# Fitting a minibinder to an HxlR-type protein

The target is an HTH hxlR-type domain-containing protein from Actinomycetes: MHPRNGTSPTAPAGPVGDSATGAPEGSPGAFPGRPADEGACSVAPGCSVQEVVDRVAGKWSVCILVAAADGPIRFTELERAIAGISRRMLTLTLRNLERDGLLIRTVYPTMPPRVEYSLTPMARELHAALVTLTTWAERHRADVAVARQRYDTRSA

The starting design is an 87-residue minibinder: MSAKEEAKILFEKSKEILKDPKNLDVKKLERLLKKLIKIAVDLDDKEVMDDLFYVLDYVYVISPELWREYDKMYMDYVIEVIKRDNQ

The site has three parts. A helical face displays target arginines R87, R88 and R95 around T91 and L92. A strand carries target R105 and V107, and leads into a nonpolar loop containing target P109, M111, P112 and P113. The binder meets these mostly with helices 3 and 4, helped by the end of helix 2 and the loop after it.

Every structure and effect on binding here is a computed estimate, plausible perhaps, but not measured. Mutations are always in the binder, and each mutant is built from and compared with the current lead, the best design so far.

## Helix 3 and the proline-rich loop

Q: Does predicted binding rise after Y54W?

A: No, it stays about flat. Binder Y54 only grazes target P112, and tryptophan does the same, although the binder shifts. The larger ring apparently finds nothing more to hold.

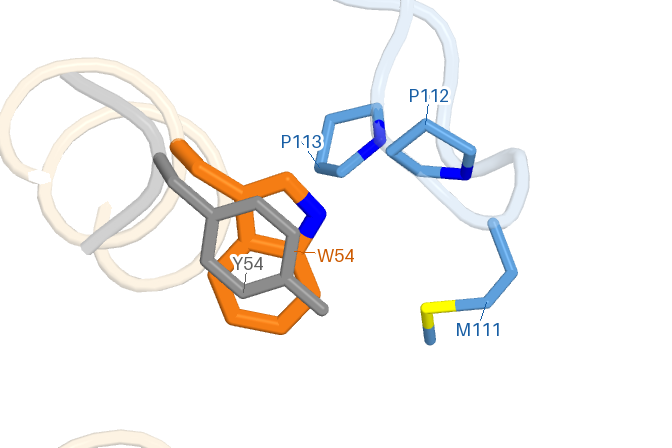
Y54W beside target M111, P112 and P113, with the old side chain gray, the new one orange and target residues blue. The close-ups each come from a single predicted structure, whose polar contacts are dashed; the description keeps to bonds found in a majority of the models.

Q: Would dropping Y58R from the panel mean missing a better predicted binder?

A: No, it is expected to bind about the same. Binder Y58 lies against target M111, P112 and P113, whereas arginine, in a shifted pose, keeps only the methionine. The ring seems dispensable, but the current lead stays.

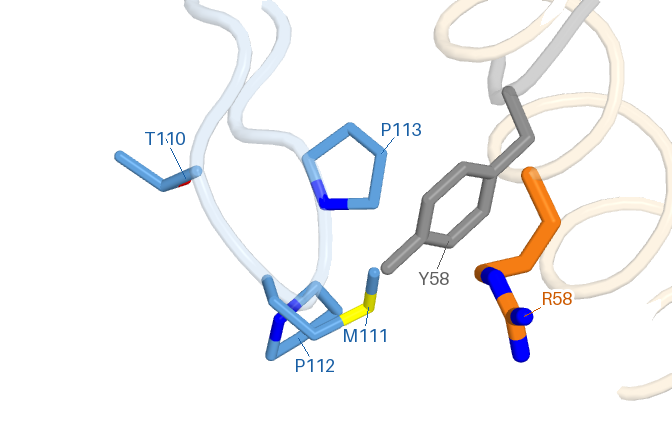
Y58R beside target T110, M111, P112 and P113.

## Around the target's arginines

Q: Is modelled binding better after D44P and Y74D together, or not?

A: Not better; it is far worse. Binder D44, in the loop, has a salt bridge and a hydrogen bond to target R88, while binder Y74 on helix 4 touches and hydrogen-bonds to target T91. The mutant cannot be placed reliably on the target, and either mutation could be responsible.

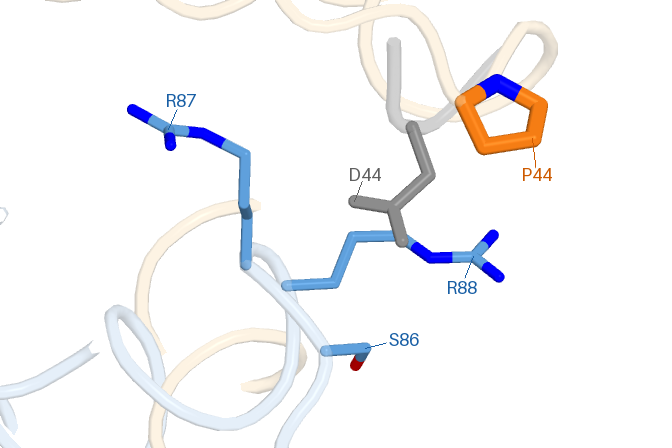
D44P laid onto the earlier design's pose, with target S86, R87 and R88.

Q: Is it correct to say that the mutant with D50E and W67R outperforms the current lead in predicted binding?

A: Incorrect; it underperforms by a wide margin. Binder D50 pairs with target R87 and binder W67 rests against target R105, but the mutant yields no dependable complex. The new arginine might repel target R105, though the longer acid at binder position 50 could also contribute.

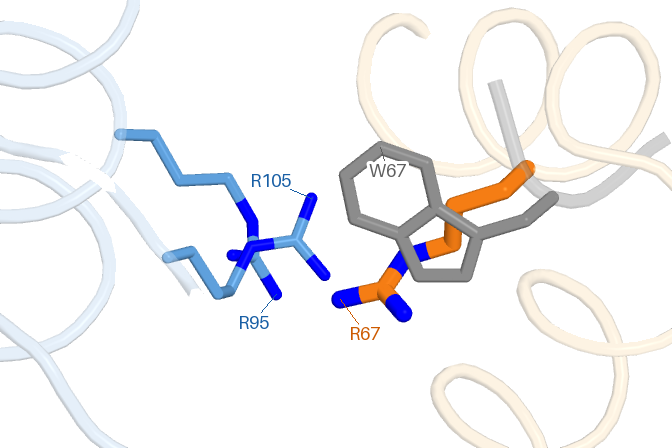
W67R with target R95 and R105.

Q: Does computed binding rise after V78D?

A: No, it falls sharply. Binder V78 on helix 4 sits against target R88, and with aspartate no convincing pose emerges. An acid near arginine sounds attractive, but shielding a charge from water is costly, and this spot probably needs a nonpolar surface.

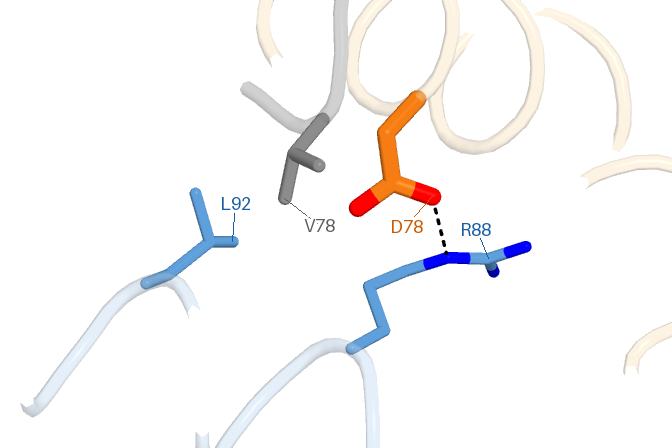
V78D with target R88 and L92.

Q: Would leaving out D44Y mean overlooking a better predicted binder?

A: No, expected binding declines steeply. Tyrosine cannot form the salt bridge that binder D44 makes with target R88, and the binder's placement becomes uncertain. This mutation comes alone, so it suggests that the small acidic loop residue matters in its own right.

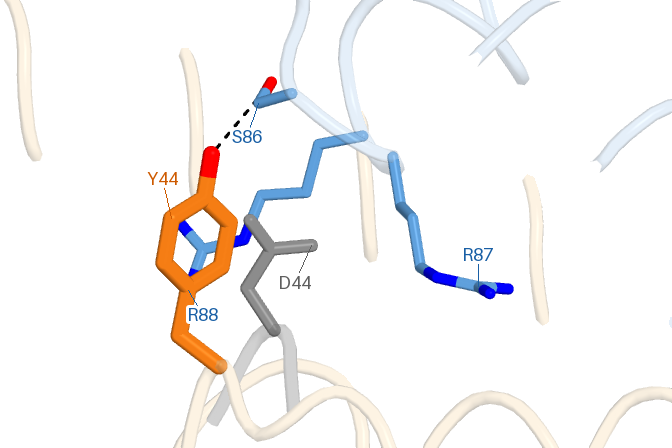
D44Y with target S86, R87 and R88.

Q: Is predicted binding better after V41I, or not?

A: Not better; essentially unchanged. Both residues, on helix 2, touch target R88 and hydrogen-bond to it through the backbone, which an extra carbon need not disturb. Elsewhere, binder W67 picks up target R95 while binder M75 loses target T91.

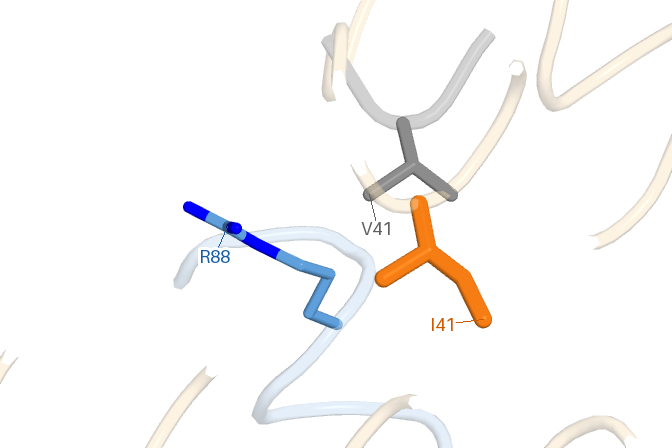
V41I with target R88.

Q: Is it correct that K46N beats the current lead in modelled binding?

A: Incorrect; the two are on par. Binder K46 on helix 3 holds a positive charge close to target R87. Asparagine removes that charge, stays in contact and adds a hydrogen bond as the pose shifts. These contacts look favorable and do not explain the flat result.

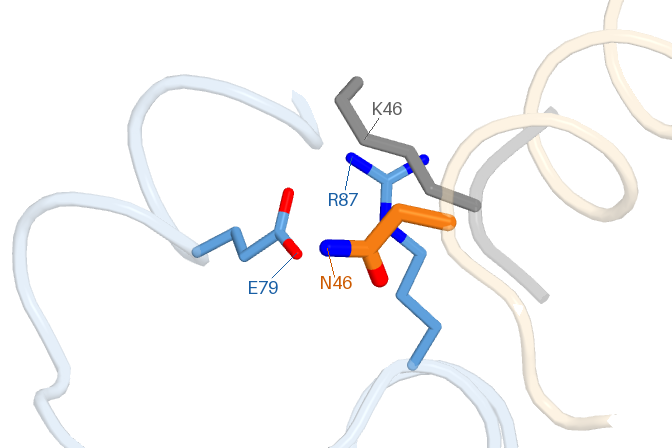
K46N with target E79 and R87.

## Nonpolar surfaces of the strand and helix

Q: Does predicted binding rise after V61L?

A: Yes, it rises, and this mutant becomes the current lead. Binder V61 on helix 3 touches target P109 and P113; leucine keeps both and also reaches target V107. The binder resettles, bringing its Y54 against target P113. The longer side chain probably covers this nonpolar patch more fully.

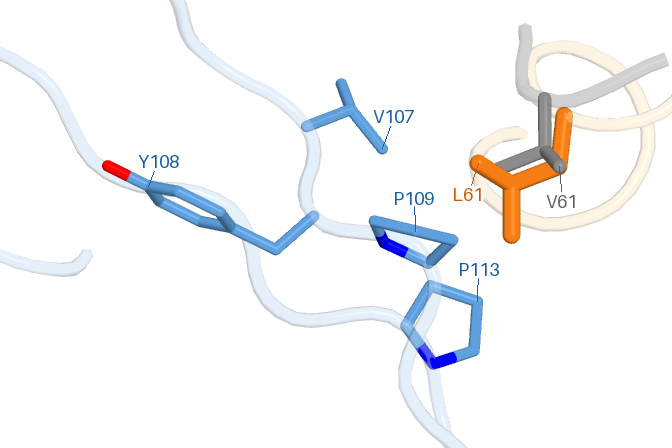
V61L with target V107, Y108, P109 and P113.

Q: Would dropping the mutant with Y58R and V78L mean missing a better predicted binder?

A: Yes, keep it; it is expected to bind better, and both mutations join the current lead. Binder position 58 touches target M111 and P113 before and after, while binder position 78 extends from target R88 to T91 and L92 as well. Binder D42 gains a backbone hydrogen bond to target R88, binder Y74 loses its hydrogen bond to target T91, and binder M75 leaves target L92. Leucine's wider reach is a plausible cause, given that Y58R is neutral in the starting design, but no mutant isolates it.

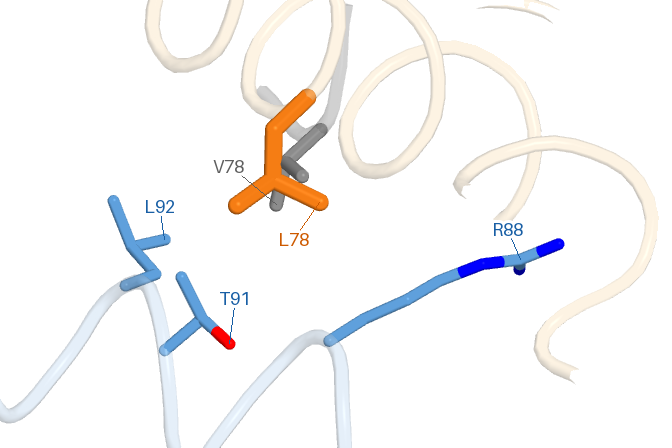
V78L with target R88, T91 and L92.

## The surroundings of target R88 and L92

Q: Is computed binding better after D42H, or not?

A: Not better; about the same. Binder position 42 on helix 2 keeps its backbone hydrogen bond to target R88, which presumably depends little on the side chain.

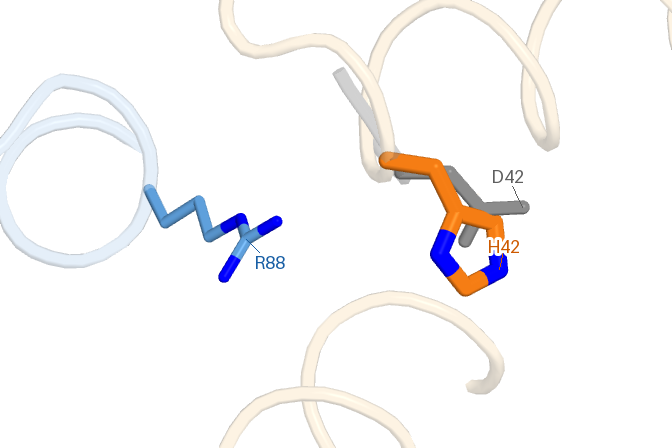
D42H with target R88.

Q: Is it correct to say that V81L outperforms the current lead in predicted binding?

A: Incorrect; it underperforms. Either residue, on helix 4, only brushes target R88, but contacts change elsewhere. Binder D44 regains its bonds to target R88, and binder F53 meets target T91. Meanwhile binder D42, L78 and I79 lose contacts with target R88, T91 and L92, respectively. The losses may outweigh the gains.

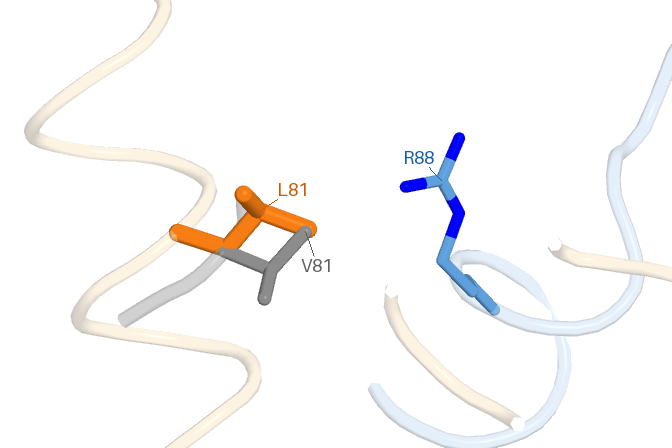
V81L with target R88.

Q: Does modelled binding rise after I79L?

A: No, it falls a long way. Both isomers touch target L92 from helix 4, and that leucine gains binder M75 as a neighbor while losing binder I82. Side-chain shape may matter, but so small an exchange does not explain so large a drop.

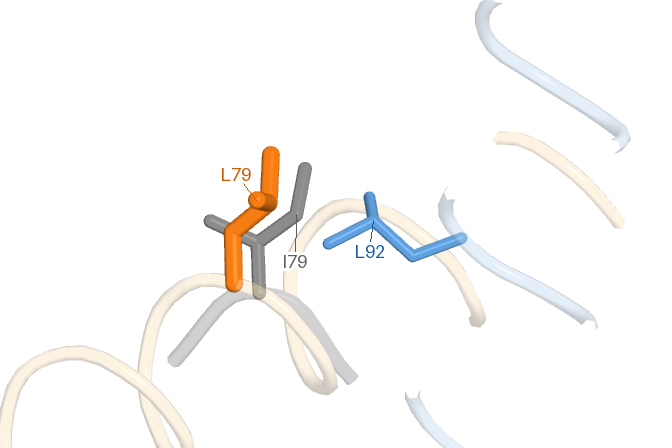
I79L with target L92.

## Along the target's strand and loop

Q: Would skipping the mutant with Y54F and L61V mean missing a better predicted binder?

A: No, expected binding declines severely. Binder Y54 now covers target M111, P112 and P113, and binder L61 covers target V107, P109 and P113. The mutant has no trustworthy pose. It reverses an earlier gain and also removes a hydroxyl, and the two effects cannot be separated.

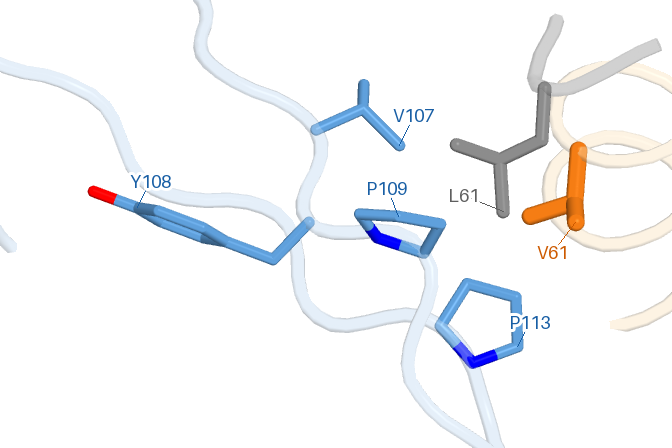
L61V with target V107, Y108, P109 and P113.

Q: Is predicted binding better after W67Y, or not?

A: Better, yes, and the mutation is carried forward. Binder W67 on helix 4 leans against target R105, whereas tyrosine hydrogen-bonds to it. A smaller ring tipped with a hydroxyl seems a better match for the arginine's polar end.

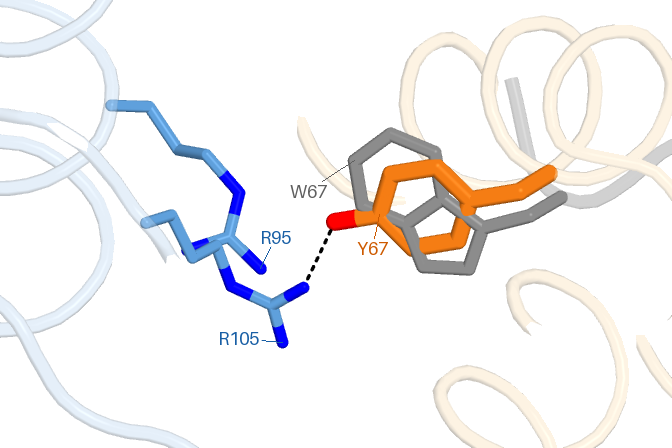
W67Y with target R95 and R105.

## The middle of the interface

Q: Is it correct that F53M beats the current lead in computed binding?

A: Incorrect; they are roughly level. Binder F53 on helix 3 contacts target F75, while methionine only skims target R95 and R105. The pairing of aromatic rings appears to be inessential.

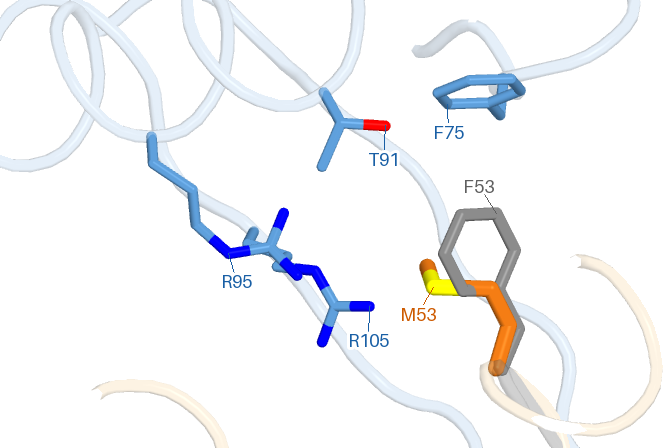
F53M with target F75, T91, R95 and R105.

Q: Does predicted binding rise after L78E?

A: No, it plunges. Binder L78 nestles among target R88, T91 and L92, and with glutamate no reliable complex is found. As with aspartate, the likely trouble is a charge where nonpolar packing is needed.

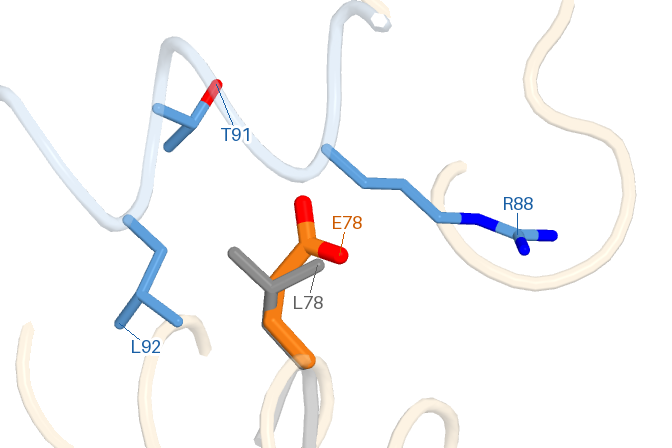
L78E laid onto the earlier design's pose, with target R88, T91 and L92.

Q: Would dropping D71A from the panel mean missing a better predicted binder?

A: No, it is expected to bind far worse. Binder D71 on helix 4 lies against target R95 and forms a salt bridge with it. Alanine leaves the pose unresolved, suggesting that this charge pair anchors the helix.

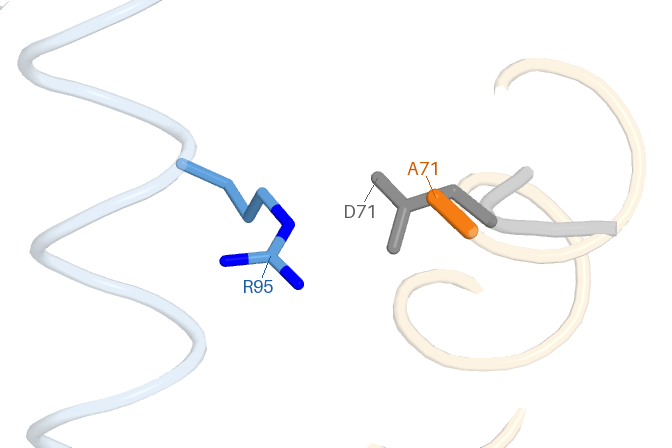
D71A laid onto the earlier design's pose, with target R95.

## The whole interface

The best design carries Y58R, V61L, W67Y and V78L. Its interface is modelled with confidence, and it is predicted to bind far better than the start.

Its sequence is: MSAKEEAKILFEKSKEILKDPKNLDVKKLERLLKKLIKIAVDLDDKEVMDDLFYVLDRVYLISPELYREYDKMYMDYLIEVIKRDNQ

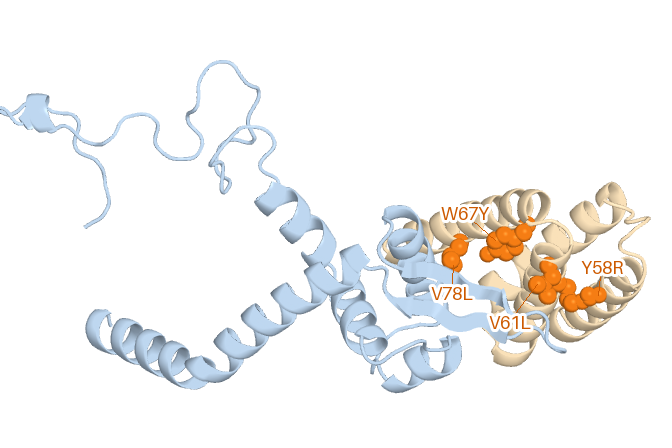
The final complex, with the target pale blue, the binder pale orange and side chains that differ from the start as orange spheres.

The predictions favor nonpolar packing on two patches. Over the target's strand and loop, they prefer leucine to valine at binder position 61, with binder Y54 covering the loop nearby. Around target T91 and L92, the best design uses binder M75, L78, I79 and I82, with isoleucine strongly preferred to leucine at 79.

They also favor well-placed polar partners for the arginines: binder D71 for target R95, binder Y67 for target R105, and binder D44 beside target R87 and R88, although the final model shows no salt bridge from that aspartate. Binder D57 and D85 form salt bridges to target R105 and R88, respectively, but their importance is untested.

The single mutations tried at binder positions 41, 42, 46, 53, 54 and 58 make little predicted difference. The changes to avoid, as modelled, are an acid at binder position 78, loss of aspartate at 44 or 71, and leucine at 79 or 81. Even on this arginine-rich surface, an acid appears welcome only where it does not displace nonpolar packing.